Student: Which surface of the target does the binder cover, and what are the starting sequences?

Tutor: It covers a patch made mostly of loops, with some helix, on a bacterial AAA+ ATPase domain-containing protein. The binder is a 72-residue minibinder that meets this patch with its second and third helices. Every structure here is computed, and each verdict on binding comes from a predicted score for the interface, not a measurement.

Target: MKNLNILITGSPGTGKTTLVRSLCHSLKDFNPAGFYTQEIREKGKRLGFELVSLDGPGMILAHTDLPGDFQVGRYGVDVSGFDRFLKRLRLDNTQTGLIVIDEIGKMECFSDNFAALVYTALDSPIPVLATVAAKGGGLITAVKKRPDVEVVELTLHNRNELAPELERRIRNFLS

Starting binder: FRADIRRAEELGREVAALPNPSKRAKRLVLQLGDNIRKAVRTGDPEDRGIYQRKARAAIEMLELLLAEVAAQ

A model of the two together, with the target as the first chain:
């Protein structure tokens, strides 16, 4: 295969971010660039989400304490901060072997700059490993239907086997 | 798009002429050719646009890599 864009889907809590983090670690020699999402929790309650950049400062994407015009459920979303975070990412240099985007989801879709970044990444010759929300319209639907995208569902049946399989596929593409 | 096809043929020859082309340069030549073939063969205009943009992105990255080699 000459194009390698893999979008991981699955129900919330199935371990999509854990899978992506594992692959970033095992594929670190290929200079992965991008970000993944971590939950912000206090005493077992999820209060928000932060982004962890693979090569720079992170940010708090969403939190119950964030005021503002953009809301998903009980979380306010810092869209302007997200736009600044995206401008700092360097995904397009000749040394990047893998682009990582966790997640293409409802919160991120408030940003038109994010949509443009996703399309640019998917159009690039660099393999993309991303997670995508199970439900949603707009960008979420559009990326899943692209002819150069493979959607892979993370399930209880394949949880233990998917990471090594995807690692092998990505290494073979990059070799 | 016809200009991109001609440029792809030139870039393929330029990479083949290098004494020790990188794995990334060789992979980009293969990706470029594959996207051009897919763009030509598809009957779906939206898919054609995607493959055309992917070919152009591969051309741009190849040009950057070859410029880096020339600056050595």
């Amino acid at each position: 295969m000459k194009n390698l864009n893999i979008l991981i889907t699955g129900s919330p809590g199935t371990g999509k971010t854990t899978l992506v983090r594992s692959l970033c670690h095992s594929l670190k020699d290929f200079n992965p660039a991008g970000f993944y999402t971590q939950e912000i929790r206090e005493k077992g309650k999820r209060l928000g989400f932060e982004l962890v950049s693979l090569d720079g400062p992170g940010m708090i994407l969403a939190h119950t304490d964030l005021p503002g015009d953009f809301q998903v459920g009980r979380y306010g979303v810092d869209v302007s901060g997200f736009d600044r975070f995206l401008k700092r990412l360097r995904l397009d240099n000749t040394q990047t072997g893998l682009i990582v985007i966790d997640e293409i989801g409802k919160m991120e879709c408030f940003s038109d700059n994010f949509a443009a970044l996703v399309y640019t990444a998917l159009d690039s010759p660099i393999p993309v490993l991303a997670t995508v929300a199970a439900k949603g319209g707009g960008l979420i639907t559009a990326v899943k239907k692209r002819p150069d995208v493979e959607v892979v569902e993370l399930t209880l049946h394949n949880r233990n086997e998917l990471a090594p399989e995807l690692e092998r596929r990505i290494r073979n593409f990059l070799s | 798009f016809r200009a991109d096809i001609r440029r792809a043929e030139e870039l393929g020859r330029e990479v083949a002429a290098l004494p020790n082309p990188s794995k990334r340069a060789k992979r980009l030549v293969l990706q470029l050719g594959d996207n051009i073939r897919k763009a030509v063969r598809t009957g779906d205009p939206e898919d054609r646009g995607i493959y055309q943009r992917k070919a152009r992105a591969a051309i741009e990255m190849l040009e950057l890599l070859l410029a880096e080699v020339a600056a050595q």

Student: What happens on changing the binder's lysine 54 to tyrosine, in helix 3?

Tutor: The variant is far inferior by the score. Lys54 forms a salt bridge with the target's Asp148, hydrogen-bonds to the Leu122 backbone and lies against Asn3 and Asp123. Tyrosine yields no reliable placement of the binder, perhaps because a bulky, neutral ring suits this acidic site poorly.

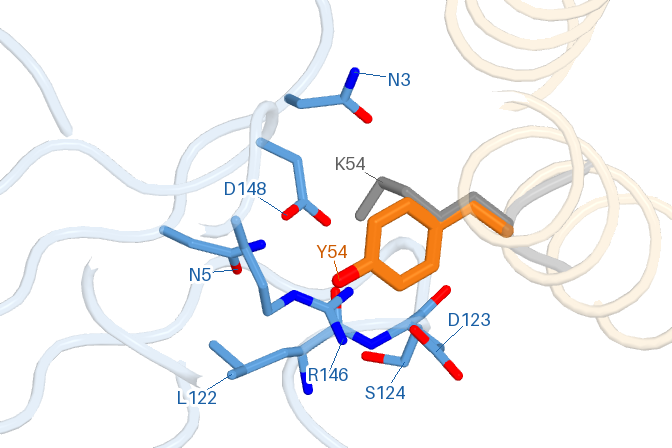
Lysine 54 to tyrosine, overlaid on the earlier pose near target Leu122, Asp123 and Asp148, with the old side chain gray, the new one orange and target residues blue. Throughout, dashed lines are the polar contacts of just the one model drawn; only those that persist from model to model count as bonds in the text.

Student: And arginine 24 to leucine, in helix 2?

Tutor: The modelled interface deteriorates. Arg24 hydrogen-bonds to the target backbone at Thr94 and Thr96, which leucine cannot do; it merely rests against Thr94. The binder's Glu68 also loses its hydrogen bond to Thr94.

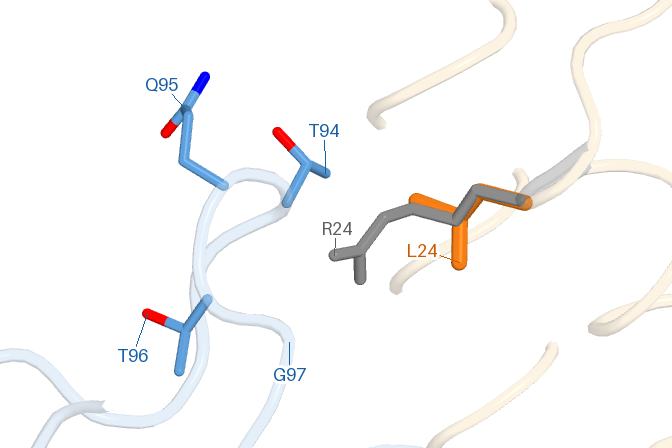
Arginine 24 to leucine beside target Thr94 and Thr96.

Student: What about alanine 57 to methionine, in helix 3?

Tutor: The score is essentially unchanged. Alanine only grazes the target's Asp123, Ser124 and Pro125. Methionine packs against the first two, but the added contact brings no evident benefit, so alanine stays.

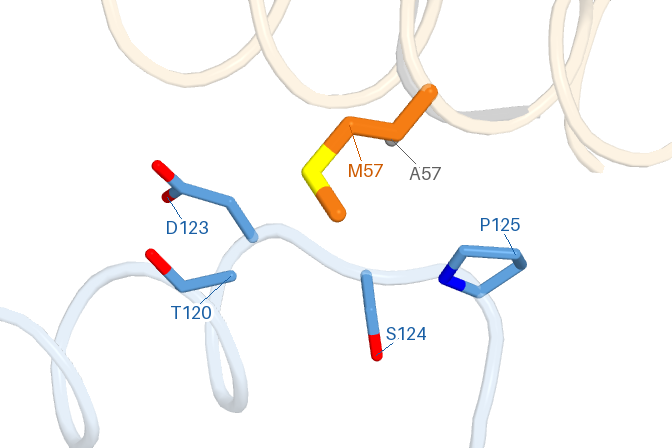
Alanine 57 to methionine near target Asp123, Ser124 and Pro125.

Student: How does isoleucine 50 to phenylalanine fare, on the same helix?

Tutor: It is much less likely to bind, by the model. Ile50 sits against the target's Arg146 and Pro147, whereas the phenylalanine variant has no trustworthy pose. The ring may be the wrong size or shape for that spot.

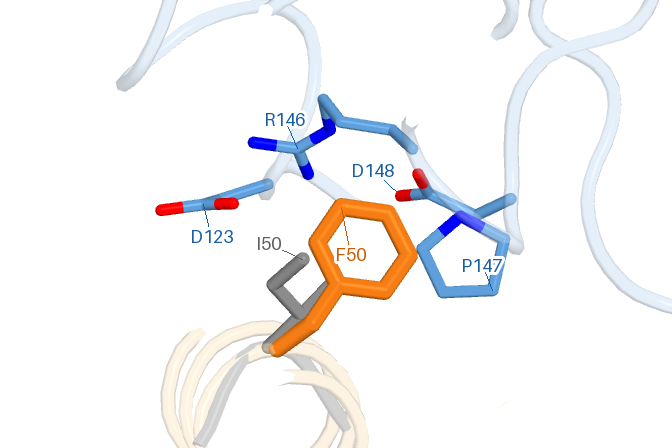
Isoleucine 50 to phenylalanine, overlaid on the earlier pose by target Arg146 and Pro147.

Student: Suppose we change glutamate 68 to lysine, near the end of helix 3?

Tutor: The modelled interface holds steady. Both side chains hydrogen-bond to the target's Thr94, suggesting that the bond matters more than the sign of the charge. Glutamate is retained.

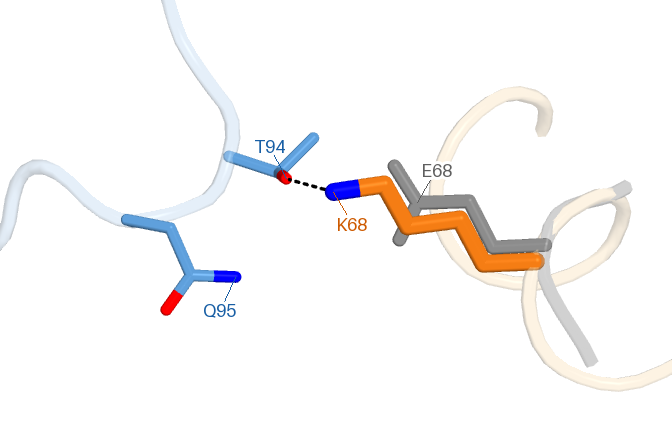
Glutamate 68 to lysine beside target Thr94 and Gln95.

Student: What does methionine 61 to phenylalanine do, in helix 3?

Tutor: The modelled interface improves. Met61 packs against the target's Pro125 and Ile126; phenylalanine keeps both and reaches Thr94 too. Its broad, rigid ring probably covers this largely nonpolar patch more fully. This becomes the best design so far.

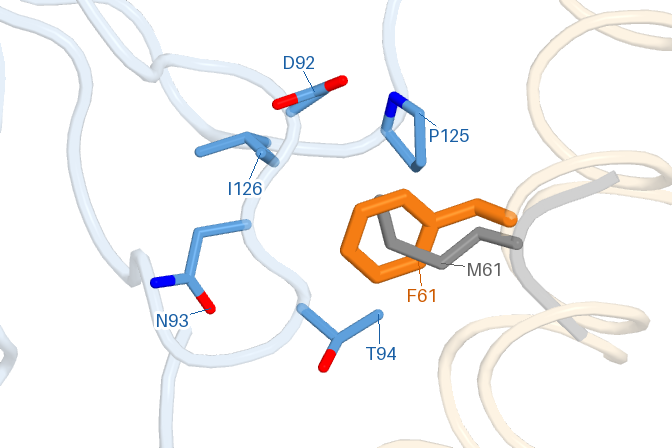
Methionine 61 to phenylalanine among target Thr94, Pro125 and Ile126.

Student: On that design, what comes of leucine 30 to asparagine, in helix 2?

Tutor: It is about as likely to bind, by the model. Leu30 has no consistent target contact in this design. Asparagine leans on the target's Lys2 to no apparent advantage and is not kept.

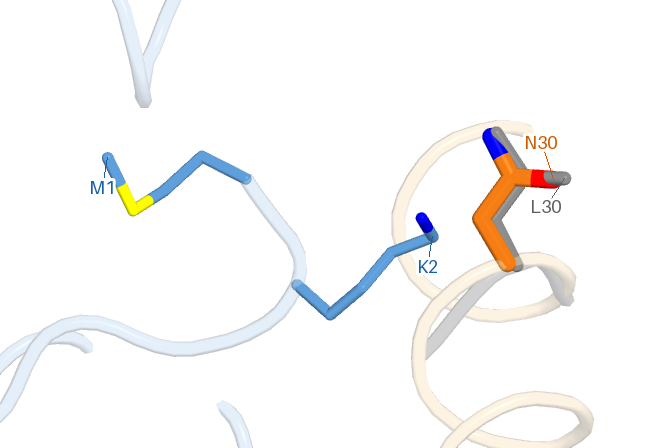
Leucine 30 to asparagine near target Met1 and Lys2.

Student: And phenylalanine 61 to leucine?

Tutor: By the score, that is greatly inferior. Phe61 spans the target's Thr94, Pro125 and Ile126, but with leucine the binder cannot be placed with confidence. Being hydrophobic seems insufficient: the shorter, branched leucine may lack the reach of methionine or phenylalanine.

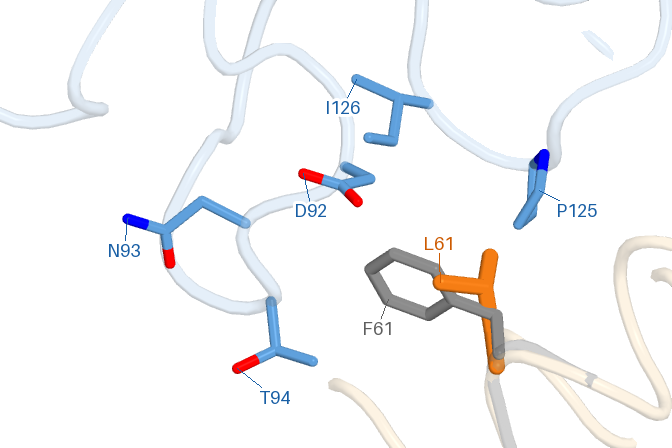
Phenylalanine 61 to leucine, overlaid on the earlier pose near target Thr94, Pro125 and Ile126.

Student: What follows from arginine 27 to leucine, in helix 2?

Tutor: The modelled interface deteriorates sharply. Arg27 lies along the target's Phe173 and Leu174 and hydrogen-bonds to the Leu174 backbone. Leucine keeps only the Phe173 contact, and the binder's Lys54 stops packing against target Asn3. Which loss matters, if any, is not established.

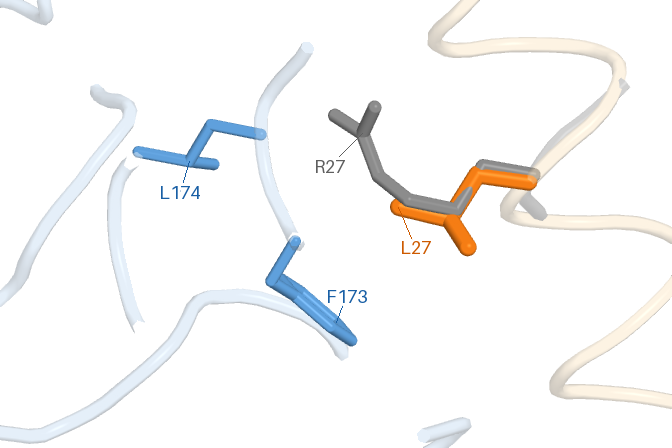
Arginine 27 to leucine beside target Phe173 and Leu174.

Student: How about glutamine 31 to glutamate, a turn further along?

Tutor: The model makes binding far less likely. Gln31 packs on the target's Pro125 and hydrogen-bonds to its backbone; glutamate keeps only the packing. The binder's Arg27 also loses its bond to target Leu174 and picks up Met1. A negative charge facing a backbone carbonyl is a plausible cause.

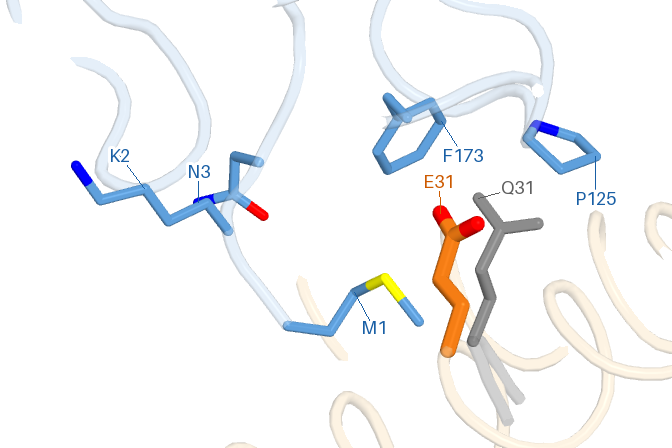
Glutamine 31 to glutamate near target Lys2, Asn3 and Pro125.

Student: What is the result of leucine 64 to arginine, in helix 3?

Tutor: It is superior by the score. Leu64 simply rests on the target's Thr94. Arginine preserves that contact and adds a hydrogen bond to the Asp92 backbone, which probably explains the gain. The best design so far now carries Phe61 and Arg64.

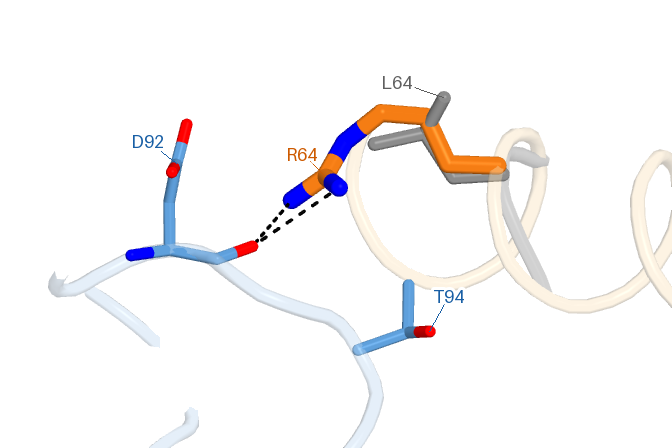
Leucine 64 to arginine beside target Asp92 and Thr94.

Student: From there, what about arginine 27 to threonine?

Tutor: The score hardly moves, and arginine stays. Threonine just brushes the target's Phe173, giving up the packing and the backbone bond at Leu174. Those contacts therefore look dispensable, at least with Arg64 present. The contacts do not explain why leucine fares so differently.

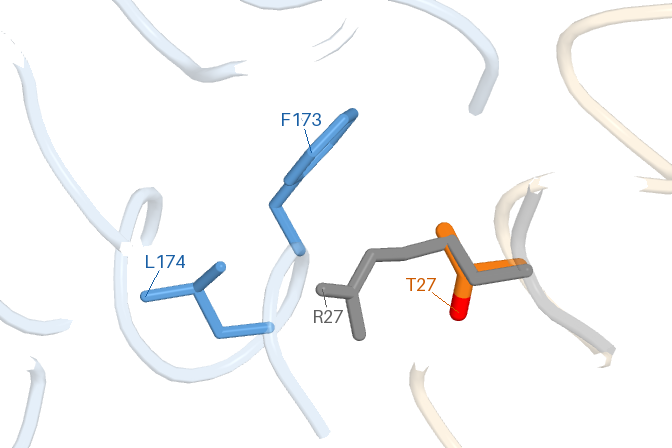
Arginine 27 to threonine near target Phe173 and Leu174.

Student: What does lysine 54 to tyrosine give in this design?

Tutor: Again the variant is far inferior by the score. Here Lys54 hydrogen-bonds to the target's Asn3 as well as the Leu122 backbone, and still pairs with Asp148. Tyrosine leaves the pose uncertain, so the gains elsewhere apparently cannot compensate.

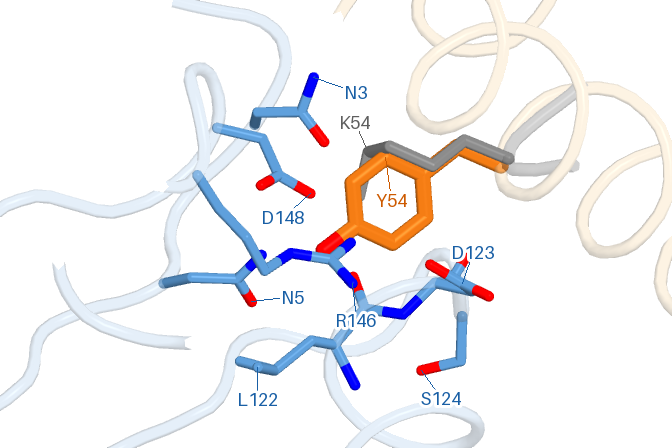
Lysine 54 to tyrosine, overlaid on the earlier pose among target Asn3, Leu122 and Asp148.

Student: And its neighbor, arginine 53 to isoleucine?

Tutor: Binding becomes much less likely, by the model. Arg53 forms a salt bridge with the target's Asp123, despite lying near the positive Arg146. Isoleucine gives no dependable pose, suggesting that the salt bridge outweighs any repulsion.

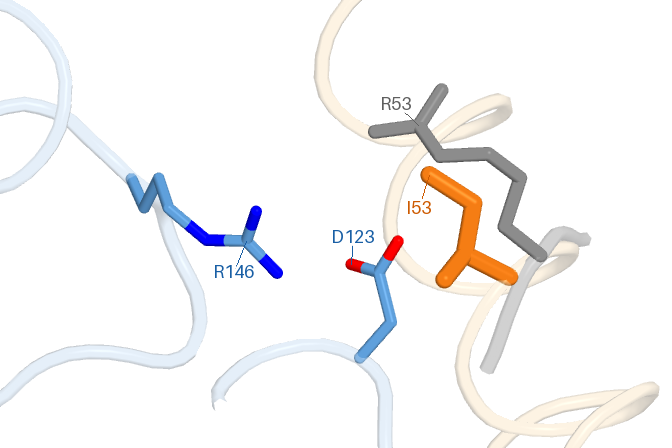
Arginine 53 to isoleucine, overlaid on the earlier pose by target Asp123 and Arg146.

Student: How does aspartate 47 to histidine do, earlier in helix 3?

Tutor: The modelled interface is much the same. Either residue rests against the target's Pro147, so this contact seems not to need a negative charge. Aspartate remains.

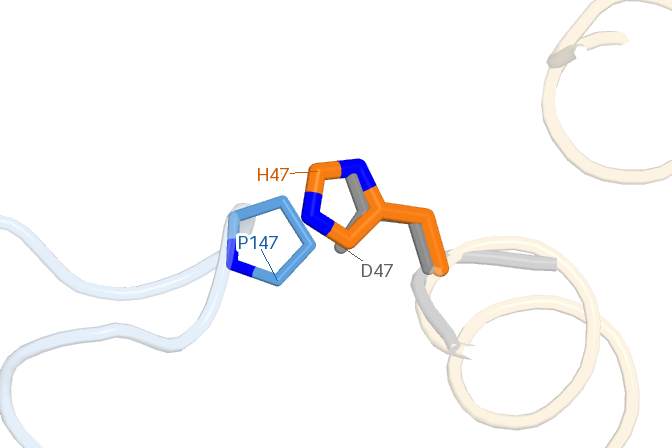
Aspartate 47 to histidine beside target Pro147.

Student: What about glutamate 68 to histidine?

Tutor: That change is inferior by the score. Glu68 packs against the target's Thr94 and hydrogen-bonds to it, while histidine only skims Thr94 and Gln95. Since lysine keeps the bond, a long, flexible polar side chain may be what is needed.

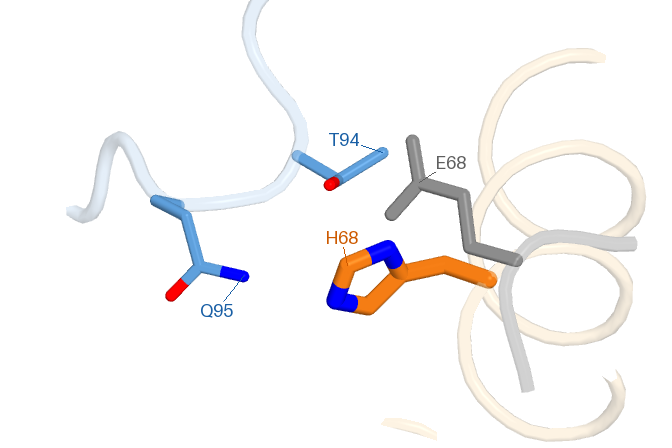
Glutamate 68 to histidine near target Thr94 and Gln95.

Student: And glutamine 31 to methionine?

Tutor: By the model, it is about equally likely to bind, so glutamine stays. Here Gln31 hydrogen-bonds to the target backbone at Lys2 and Pro125. Methionine instead packs against Met1, Asn3, Pro125 and Phe173, while the binder's Arg27, Leu30 and Asp34 gain contacts with target Met1. Packing can apparently replace those bonds, which points to charge as glutamate's problem.

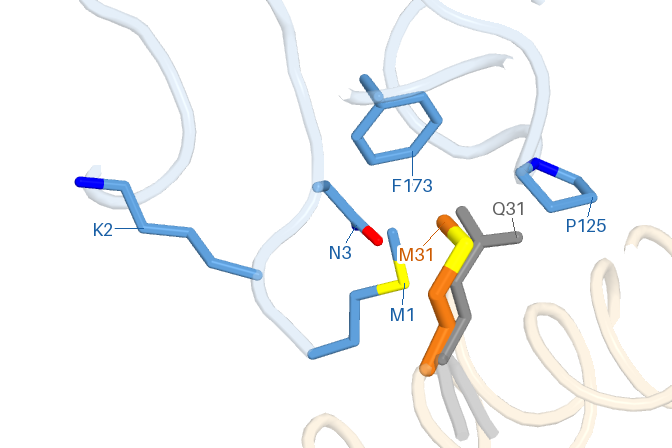
Glutamine 31 to methionine among target Met1, Asn3, Pro125 and Phe173.

Student: Which design is best overall?

Tutor: The one combining methionine 61 to phenylalanine with leucine 64 to arginine. It is far superior to the start by the score, and its interface is predicted with confidence.

Final binder: FRADIRRAEELGREVAALPNPSKRAKRLVLQLGDNIRKAVRTGDPEDRGIYQRKARAAIEFLERLLAEVAAQ

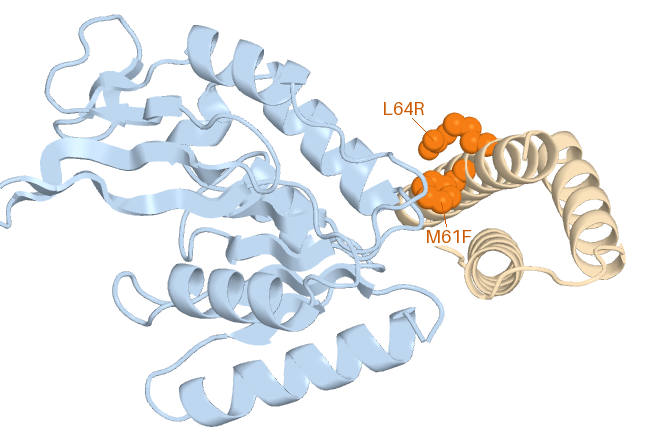
The final complex, with the target pale blue, the binder pale orange and side chains that differ from the start as orange spheres.

Student: So what does this target want from a binder?

Tutor: The predictions favor an interface carried largely by helix 3. Binder Arg53 and Lys54 supply positive charges for target Asp123 and Asp148, Ile50 fits against Arg146 and Pro147, and an aromatic ring at 61 covers Thr94, Pro125 and Ile126. The target loop from Asp92 to Thr96 suits long hydrogen-bonding side chains: arginine at binder positions 24 and 64, and glutamate or lysine at 68. Position 31 accepts neutral glutamine or methionine, while 30, 47 and 57 tolerate the changes tried.

The predictions argue against rings at binder positions 50 and 54, isoleucine at 53, glutamate at 31, histidine at 68, and leucine at 24, 27 or 61, although threonine is tolerated at 27.